The surface that this nanobody covered was a largely helical face of a carrier domain-containing protein from Candidatus Kaiserbacteria. It mixed hydrophobic side chains with polar and charged ones, and took in an arginine from a loop. All structures and binding outcomes here came from computation, not measurement.

Target sequence: MKKTIQQKVLDIIRDLSRSEKKLDDHTLLSVKYLDEGIIDSFTLVEMIATLEQRFGIKFSAGELTSQTFRTLAGVITIVEKNLAEQKK

Starting nanobody: QVQLVESGGGLVQAGGSLRLSCAASGYTSDLDVMGWYRQAPGKERELVAGIDLEKDITYYADSVKGRFTISRDNAKNTVYLQMNSLKPEDTAVYYCAAVRLYRGTYLYWGQGTQVTVSS

The two are predicted to dock like this:
């Protein structure tokens, strides 16, 4: 079965996270991952680089500073937007 | 804005040492983290070592523990990576990065410096 963008992102985050918290997908998507310690500041840099490489995208400064970027649901939305813009 | 300039890369024999430097300039007063990341051909960029600039807590990847040391010079906003006992598998482009988390996520990358370890 082909993985969705959402599932690919969640897999990346679970692989990078050093948190011992066990959150279901719905909760993991909605929490502020830095505030909850799912991703710490060292791992954040690695997360951004990994997402950019795996999806072939580059996050803009505006995207990185946005409120949308503070949750994984928001990150996924930004990834989807960037991928859609590339196909044009 | 913040600019990062790496130096100290090069070609070295296995078992040798190199010292990388990353000089940060611009608006650097509230950076949260600086660190070293590397990317070998065909691999994803990985965290090598980092330092929390407020708490002075360091992090090292398991593959480099005991061989690499991150340090900083607060007067120059410069971070160093001392790399000892180098192995061919340490061959990569090494990038300096800095993060500011106040009022958003601000990520700055250097241009990278090549480290090549020959056997």
């Amino acid at each position: 079965m082909k993985k969705t963008i959402q599932q690919k992102v969640l897999d990346i985050i679970r692989d990078l996270s050093r948190s011992e918290k066990k959150l279901d997908d719905h909760t993991l998507l909605s929490v502020k991952y830095l505030d909850e310690g799912i991703i710490d500041s060292f791992t954040l840099v690695e997360m951004i680089a990994t997402l950019e490489q795996r999806f072939g995208i580059k996050f803009s400064a505006g995207e990185l500073t946005s409120q949308t970027f503070r949750t994984l649901a928001g990150v996924i939305t930004i990834v989807e937007k960037n991928l859609a813009e590339q196909k044009k | 804005q913040v600019q990062l300039v790496e130096s100290g890369g090069g070609l070295v024999q296995a078992g040798g040492s190199l010292r990388l430097s990353c000089a940060a300039s611009g608006y650097t007063s509230d950076l949260d983290v600086m660190g070293w990341y590397r990317q070998a051909p065909g691999k994803e960029r990985e965290l090598v070592a980092g330092i929390d600039l407020e708490k002075d807590i360091t992090y090292y990847a398991d593959s480099v523990k005991g061989r690499f040391t991150i340090s900083r010079d607060n007067a120059k906003n410069t971070v160093y990576l001392q790399m000892n006992s180098l192995k061919p598998e340490d061959t990569a482009v090494y990038y300096c990065a800095a993060v500011r988390l106040y009022r958003g996520t601000y990520l700055y990358w250097g241009q990278g410096t090549q480290v090549t370890v020959s056997s």

Numbering runs sequentially along each chain, not by an antibody scheme. At the start, the binder's framework lay against target residues including F42, V45 and Q53. CDR1 and CDR2 also met the target's F42, while CDR3 reached across to its L64 and T65. This design served as the first lead.

The first candidate combined I to Y at position 51 with D to Y at position 52, and its predicted affinity was lower. Both original CDR2 residues had only grazed the target's F42. The variant could not be placed reliably, so crowding by the two rings was only a possible explanation.

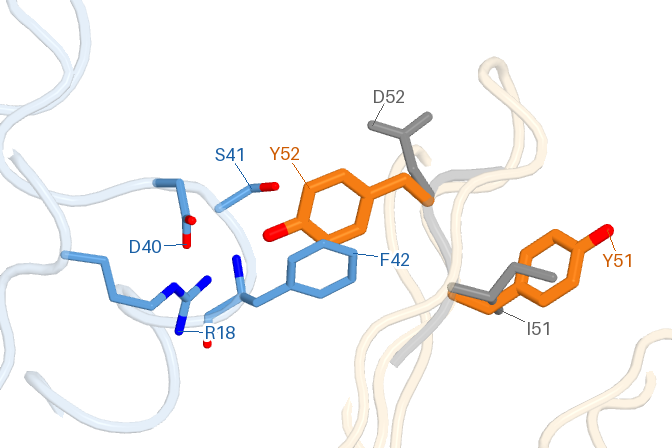
Y51 and Y52 overlaid on the earlier pose near target S41 and F42, with old side chains gray, new ones orange and target residues blue. Throughout, dashed lines are the polar contacts of just the one model drawn; the text follows the consensus of the predictions, so the two can differ.

Changing T to E at position 105 brought a predicted loss. In CDR3, T105 had rested against the target's L44 and L64, with a backbone-to-backbone hydrogen bond to L64. No dependable pose emerged, but a charge plausibly suited those leucines poorly.

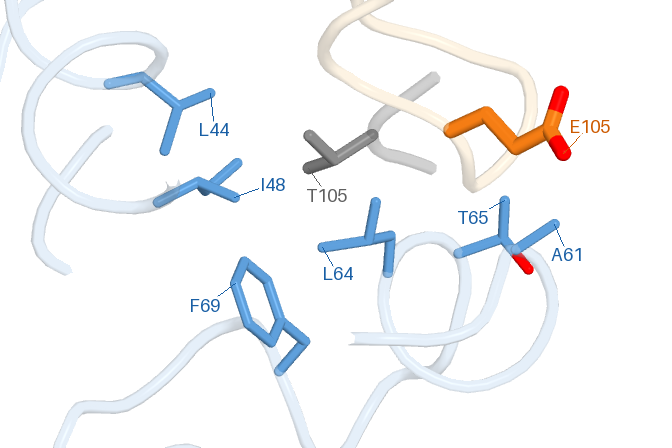
T to E at position 105, overlaid on the earlier pose beside target L44 and L64.

L to Q at position 101, with L to N at position 107, came out behind in the prediction. L107 had packed against the target's V45 and I48, whereas L101 made only marginal contact. The new arrangement was uncertain, though replacing leucines with polar amides may have sacrificed hydrophobic packing.

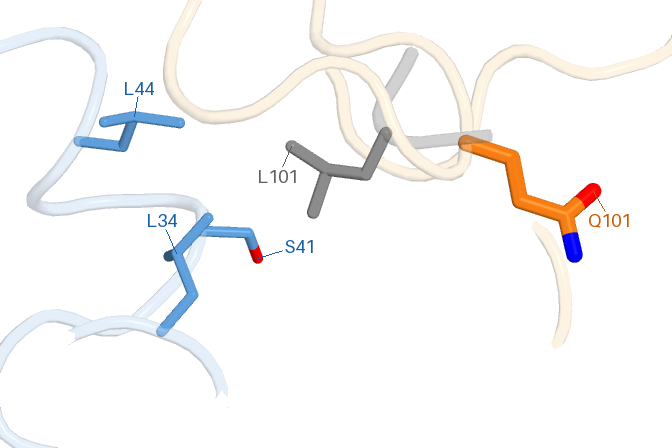
L to Q at position 101, overlaid on the earlier pose near target L34, S41 and L44.

Together, V to W at position 33 and T to V at position 105 were predicted to destabilize the complex. V33, in CDR1, had sat against the target's S41 and F42. Tryptophan may have been too bulky there, but the model gave no trustworthy placement, and the two effects could not be separated.

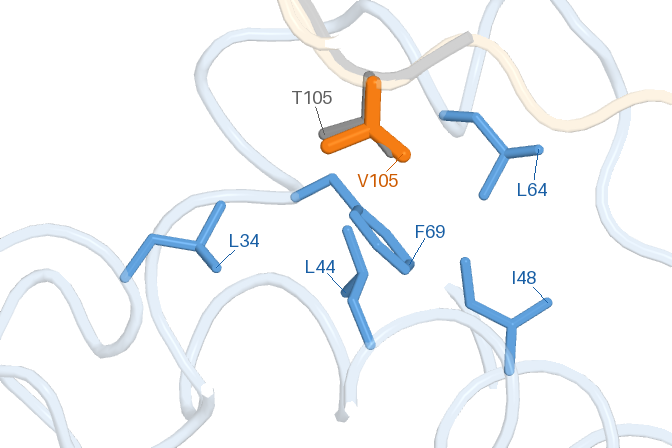
T to V at position 105, with target L44, I48 and L64.

I to V at position 51 left predicted affinity about the same. Either side chain merely brushed the target's F42, so there was apparently little contact to lose. The starting design remained the current lead.

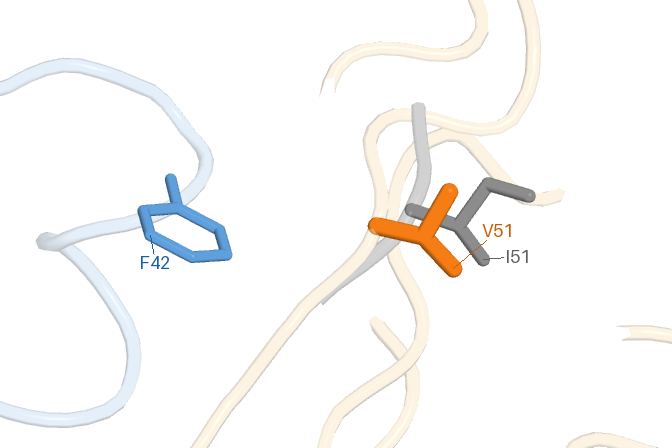
I to V at position 51, beside target F42.

Pairing V to M at position 33 with I to L at position 51 produced a large predicted gain. Like valine, M33 packed against the target's S41 and F42, while L51 stayed peripheral, and the binder's V99 loosened from target V45. Flexible methionine may have fitted the surface more closely, but the contacts did not explain the size of the gain. Both mutations were carried forward.

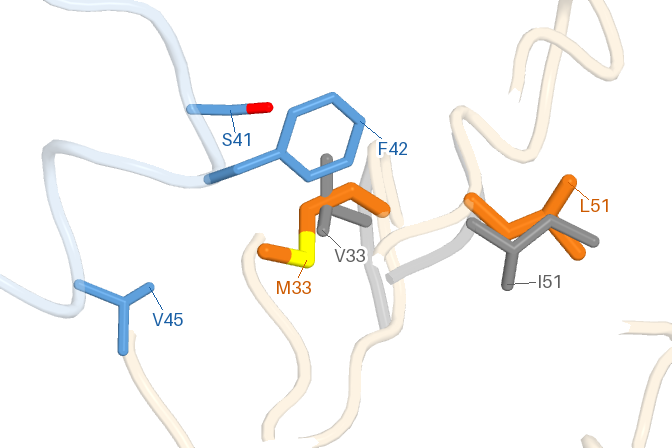
V to M at position 33 and I to L at position 51, with target S41, F42 and V45.

The next candidate, R to Y at position 103 plus T to S at position 105, fell far behind the current lead in the prediction. R103 had only skimmed the target's T65, and serine removed a methyl group from a residue lying against target leucines. With no reliable pose, the cause stayed open.

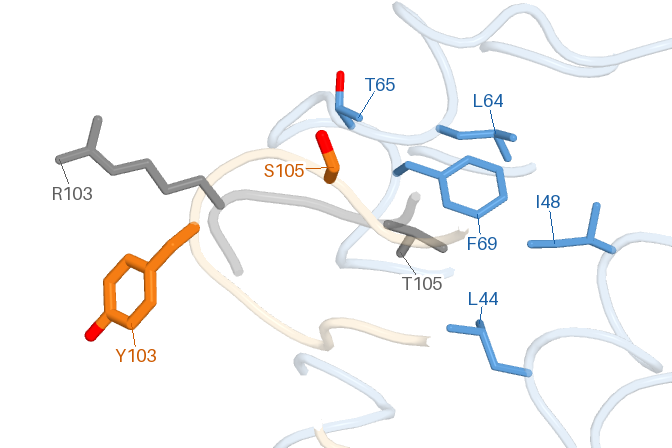
R to Y at position 103 and T to S at position 105, near target L44, L64 and T65.

With V to L at position 99 and Y to S at position 106, predicted affinity was higher. Where valine had hardly reached the target's V45, leucine packed against S41, L44 and V45. Serine gave up most of tyrosine's contact with target T65, so the longer hydrophobic side chain at 99 seemed the likelier contributor, although it was not tested alone. This candidate became the current lead.

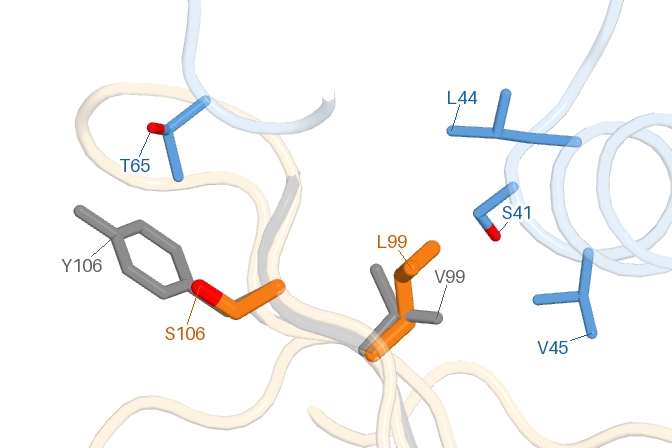
V to L at position 99 and Y to S at position 106, with target S41, L44, V45 and T65.

A to I at position 97 came out level in the prediction and was not kept. Isoleucine packed against the target's V45, which alanine had scarcely met, and the binder's R45 gained a salt bridge to target E52. However, the binder's Y37 and Q39 lost hydrogen bonds to the target's F42 backbone and Q53, respectively. The changes may have cancelled out.

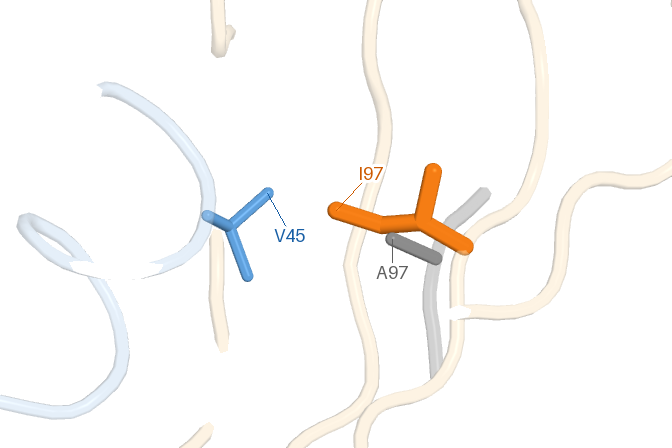
A to I at position 97, beside target V45.

Combining A to M at position 97 with L to V at position 99 caused a large predicted loss. This shortened the side chain that had covered the target's S41, L44 and V45 while adding bulk nearby. Either could have hurt, and no credible pose was available to tell them apart.

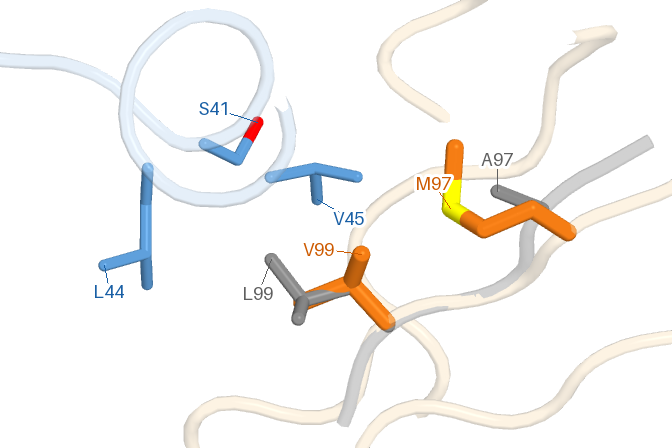
A to M at position 97 and L to V at position 99, with target S41, L44 and V45.

A to I at position 97 returned alongside T to W at position 105, and predicted affinity was far lower. Since I97 alone had been neutral, suspicion fell on tryptophan. It touched the target's Y33, L34, L44, F69 and R70, but lost threonine's packing and backbone hydrogen bond with L64. The broader contact apparently could not make up for that pairing.

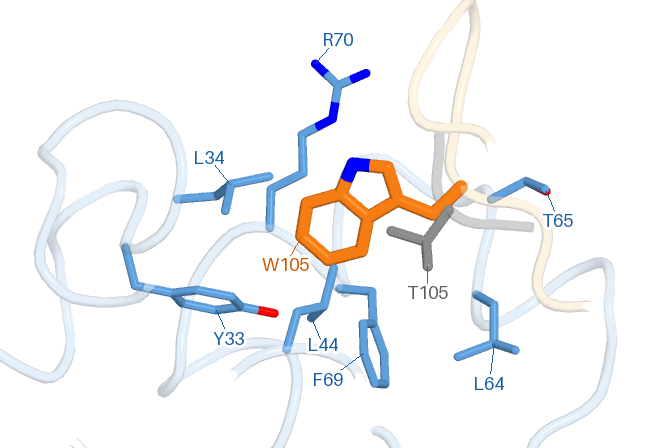
T to W at position 105, among target Y33, L34, L44, L64, F69 and R70.

G to S at position 104 was predicted to destabilize the complex greatly. Glycine had lain lightly against the target's L64, T65 and R70. Serine pressed on T65, and the neighbouring binder residue T105 lost its backbone hydrogen bond to target L64. Glycine's small size or backbone freedom probably allowed the loop to make that bond.

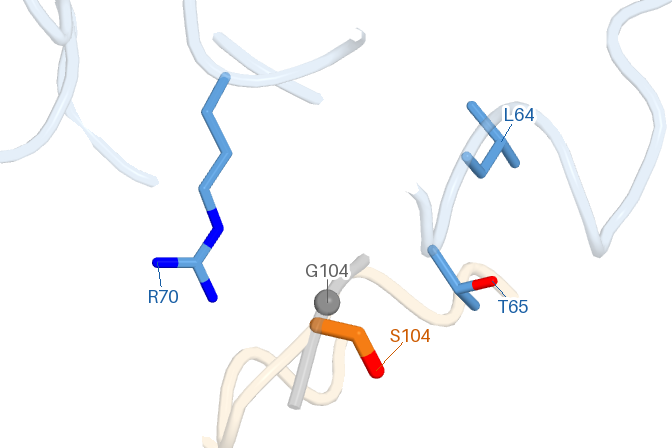
G to S at position 104, near target L64, T65 and R70.

L to F at position 53 came out ahead in the prediction and joined the current lead. Neither side chain at this CDR2 position kept consistent contact with the target. Elsewhere, the binder's D52 gained a hydrogen bond to target S41 and packing against F42, and its L101 settled against target L34, although its R45 left target A49. The benefit was presumably indirect, perhaps through the shape of the loop.

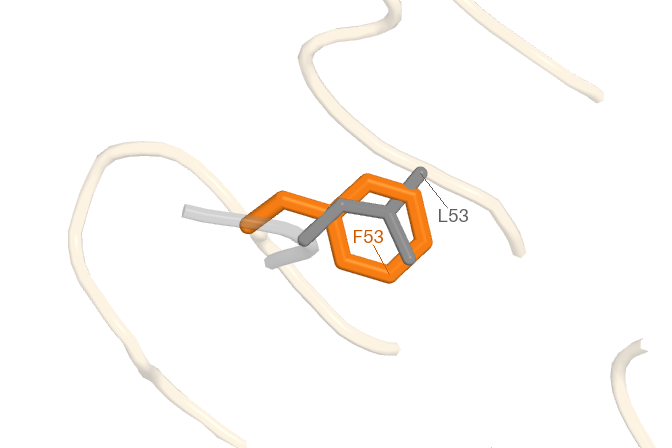
L to F at position 53, with no target residue near enough to draw.

M to D at position 33 gave a large predicted loss. In the current lead, methionine lay against the target's S41, F42 and V45. Aspartate still met F42 and formed a hydrogen bond to S41, but did not reach V45. The binder's D52 also lost its own bond to S41, and its L99 lost contact with target L44. One polar bond probably could not repay the cost of putting a charge on this hydrophobic patch.

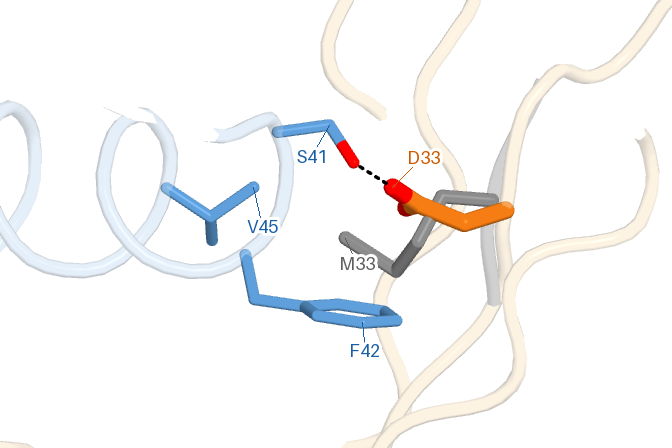
M to D at position 33, with target S41, F42 and V45.

For T to R at position 105, predicted affinity was lower. Arginine packed against the target's L44 and R70 and bonded to the backbone of F69, but the pairing with target L64 disappeared. Its positive charge also sat close to that of R70, which likely added repulsion.

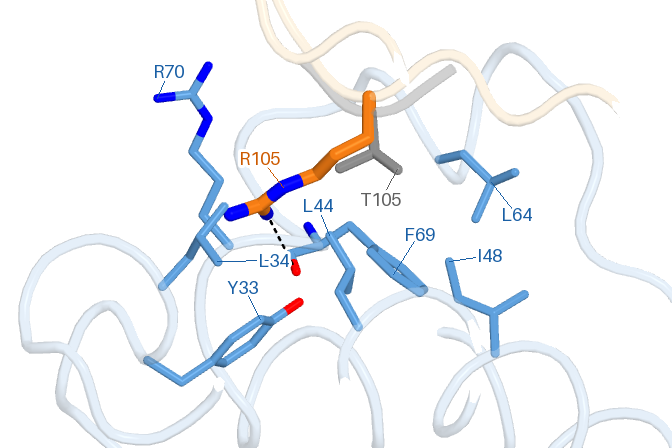
T to R at position 105, near target L44, L64, F69 and R70.

M to L at position 33 came out behind in the prediction. Leucine preserved the packing against the target's S41 and F42 but missed V45. Hydrophobic character alone thus seemed insufficient, and methionine's longer, unbranched reach probably mattered.

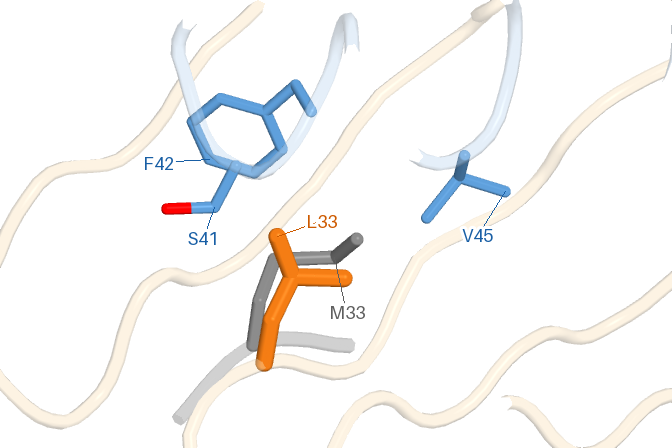
M to L at position 33, with target S41, F42 and V45.

The best design overall was the candidate that introduced F53, which also carried M33, L51, L99 and S106. Its predicted affinity was far higher than that of the starting nanobody, and its interface was modelled with confidence.

Final nanobody: QVQLVESGGGLVQAGGSLRLSCAASGYTSDLDMMGWYRQAPGKERELVAGLDFEKDITYYADSVKGRFTISRDNAKNTVYLQMNSLKPEDTAVYYCAALRLYRGTSLYWGQGTQVTVSS

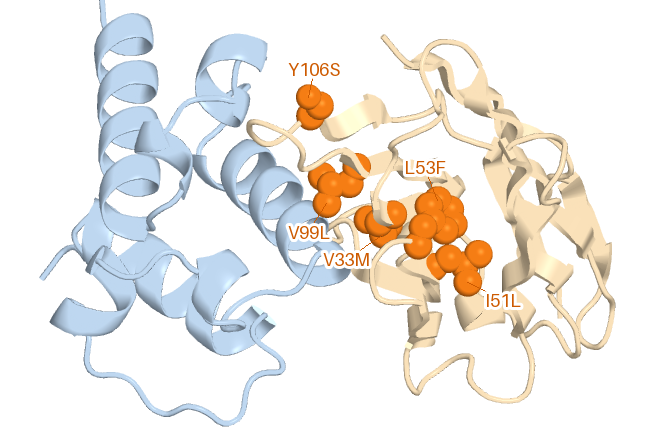
The whole final complex, with the target pale blue, the binder pale orange and side chains changed from the start as orange spheres.

Taken together, the predictions favored well-fitted hydrophobic side chains over the target's S41, F42, L44, V45 and I48. On the binder, that meant methionine at 33 and leucines at 99 and 107, supported by Y37, L47, Y59 and W109. They also favored keeping G104 and T105, which preserved the backbone pairing with target L64, and phenylalanine at 53, away from direct contact. The binder's D52, Q39 and E44 supplied polar links to the target's S41, Q53 and R54, respectively, though none was tested alone. The predictions argued against a charged or shorter side chain at 33, serine at 104, and charge or bulk at 105. Polar replacements at 101 and 107, and tyrosines at 51 and 52, were also disfavored, at least as pairs.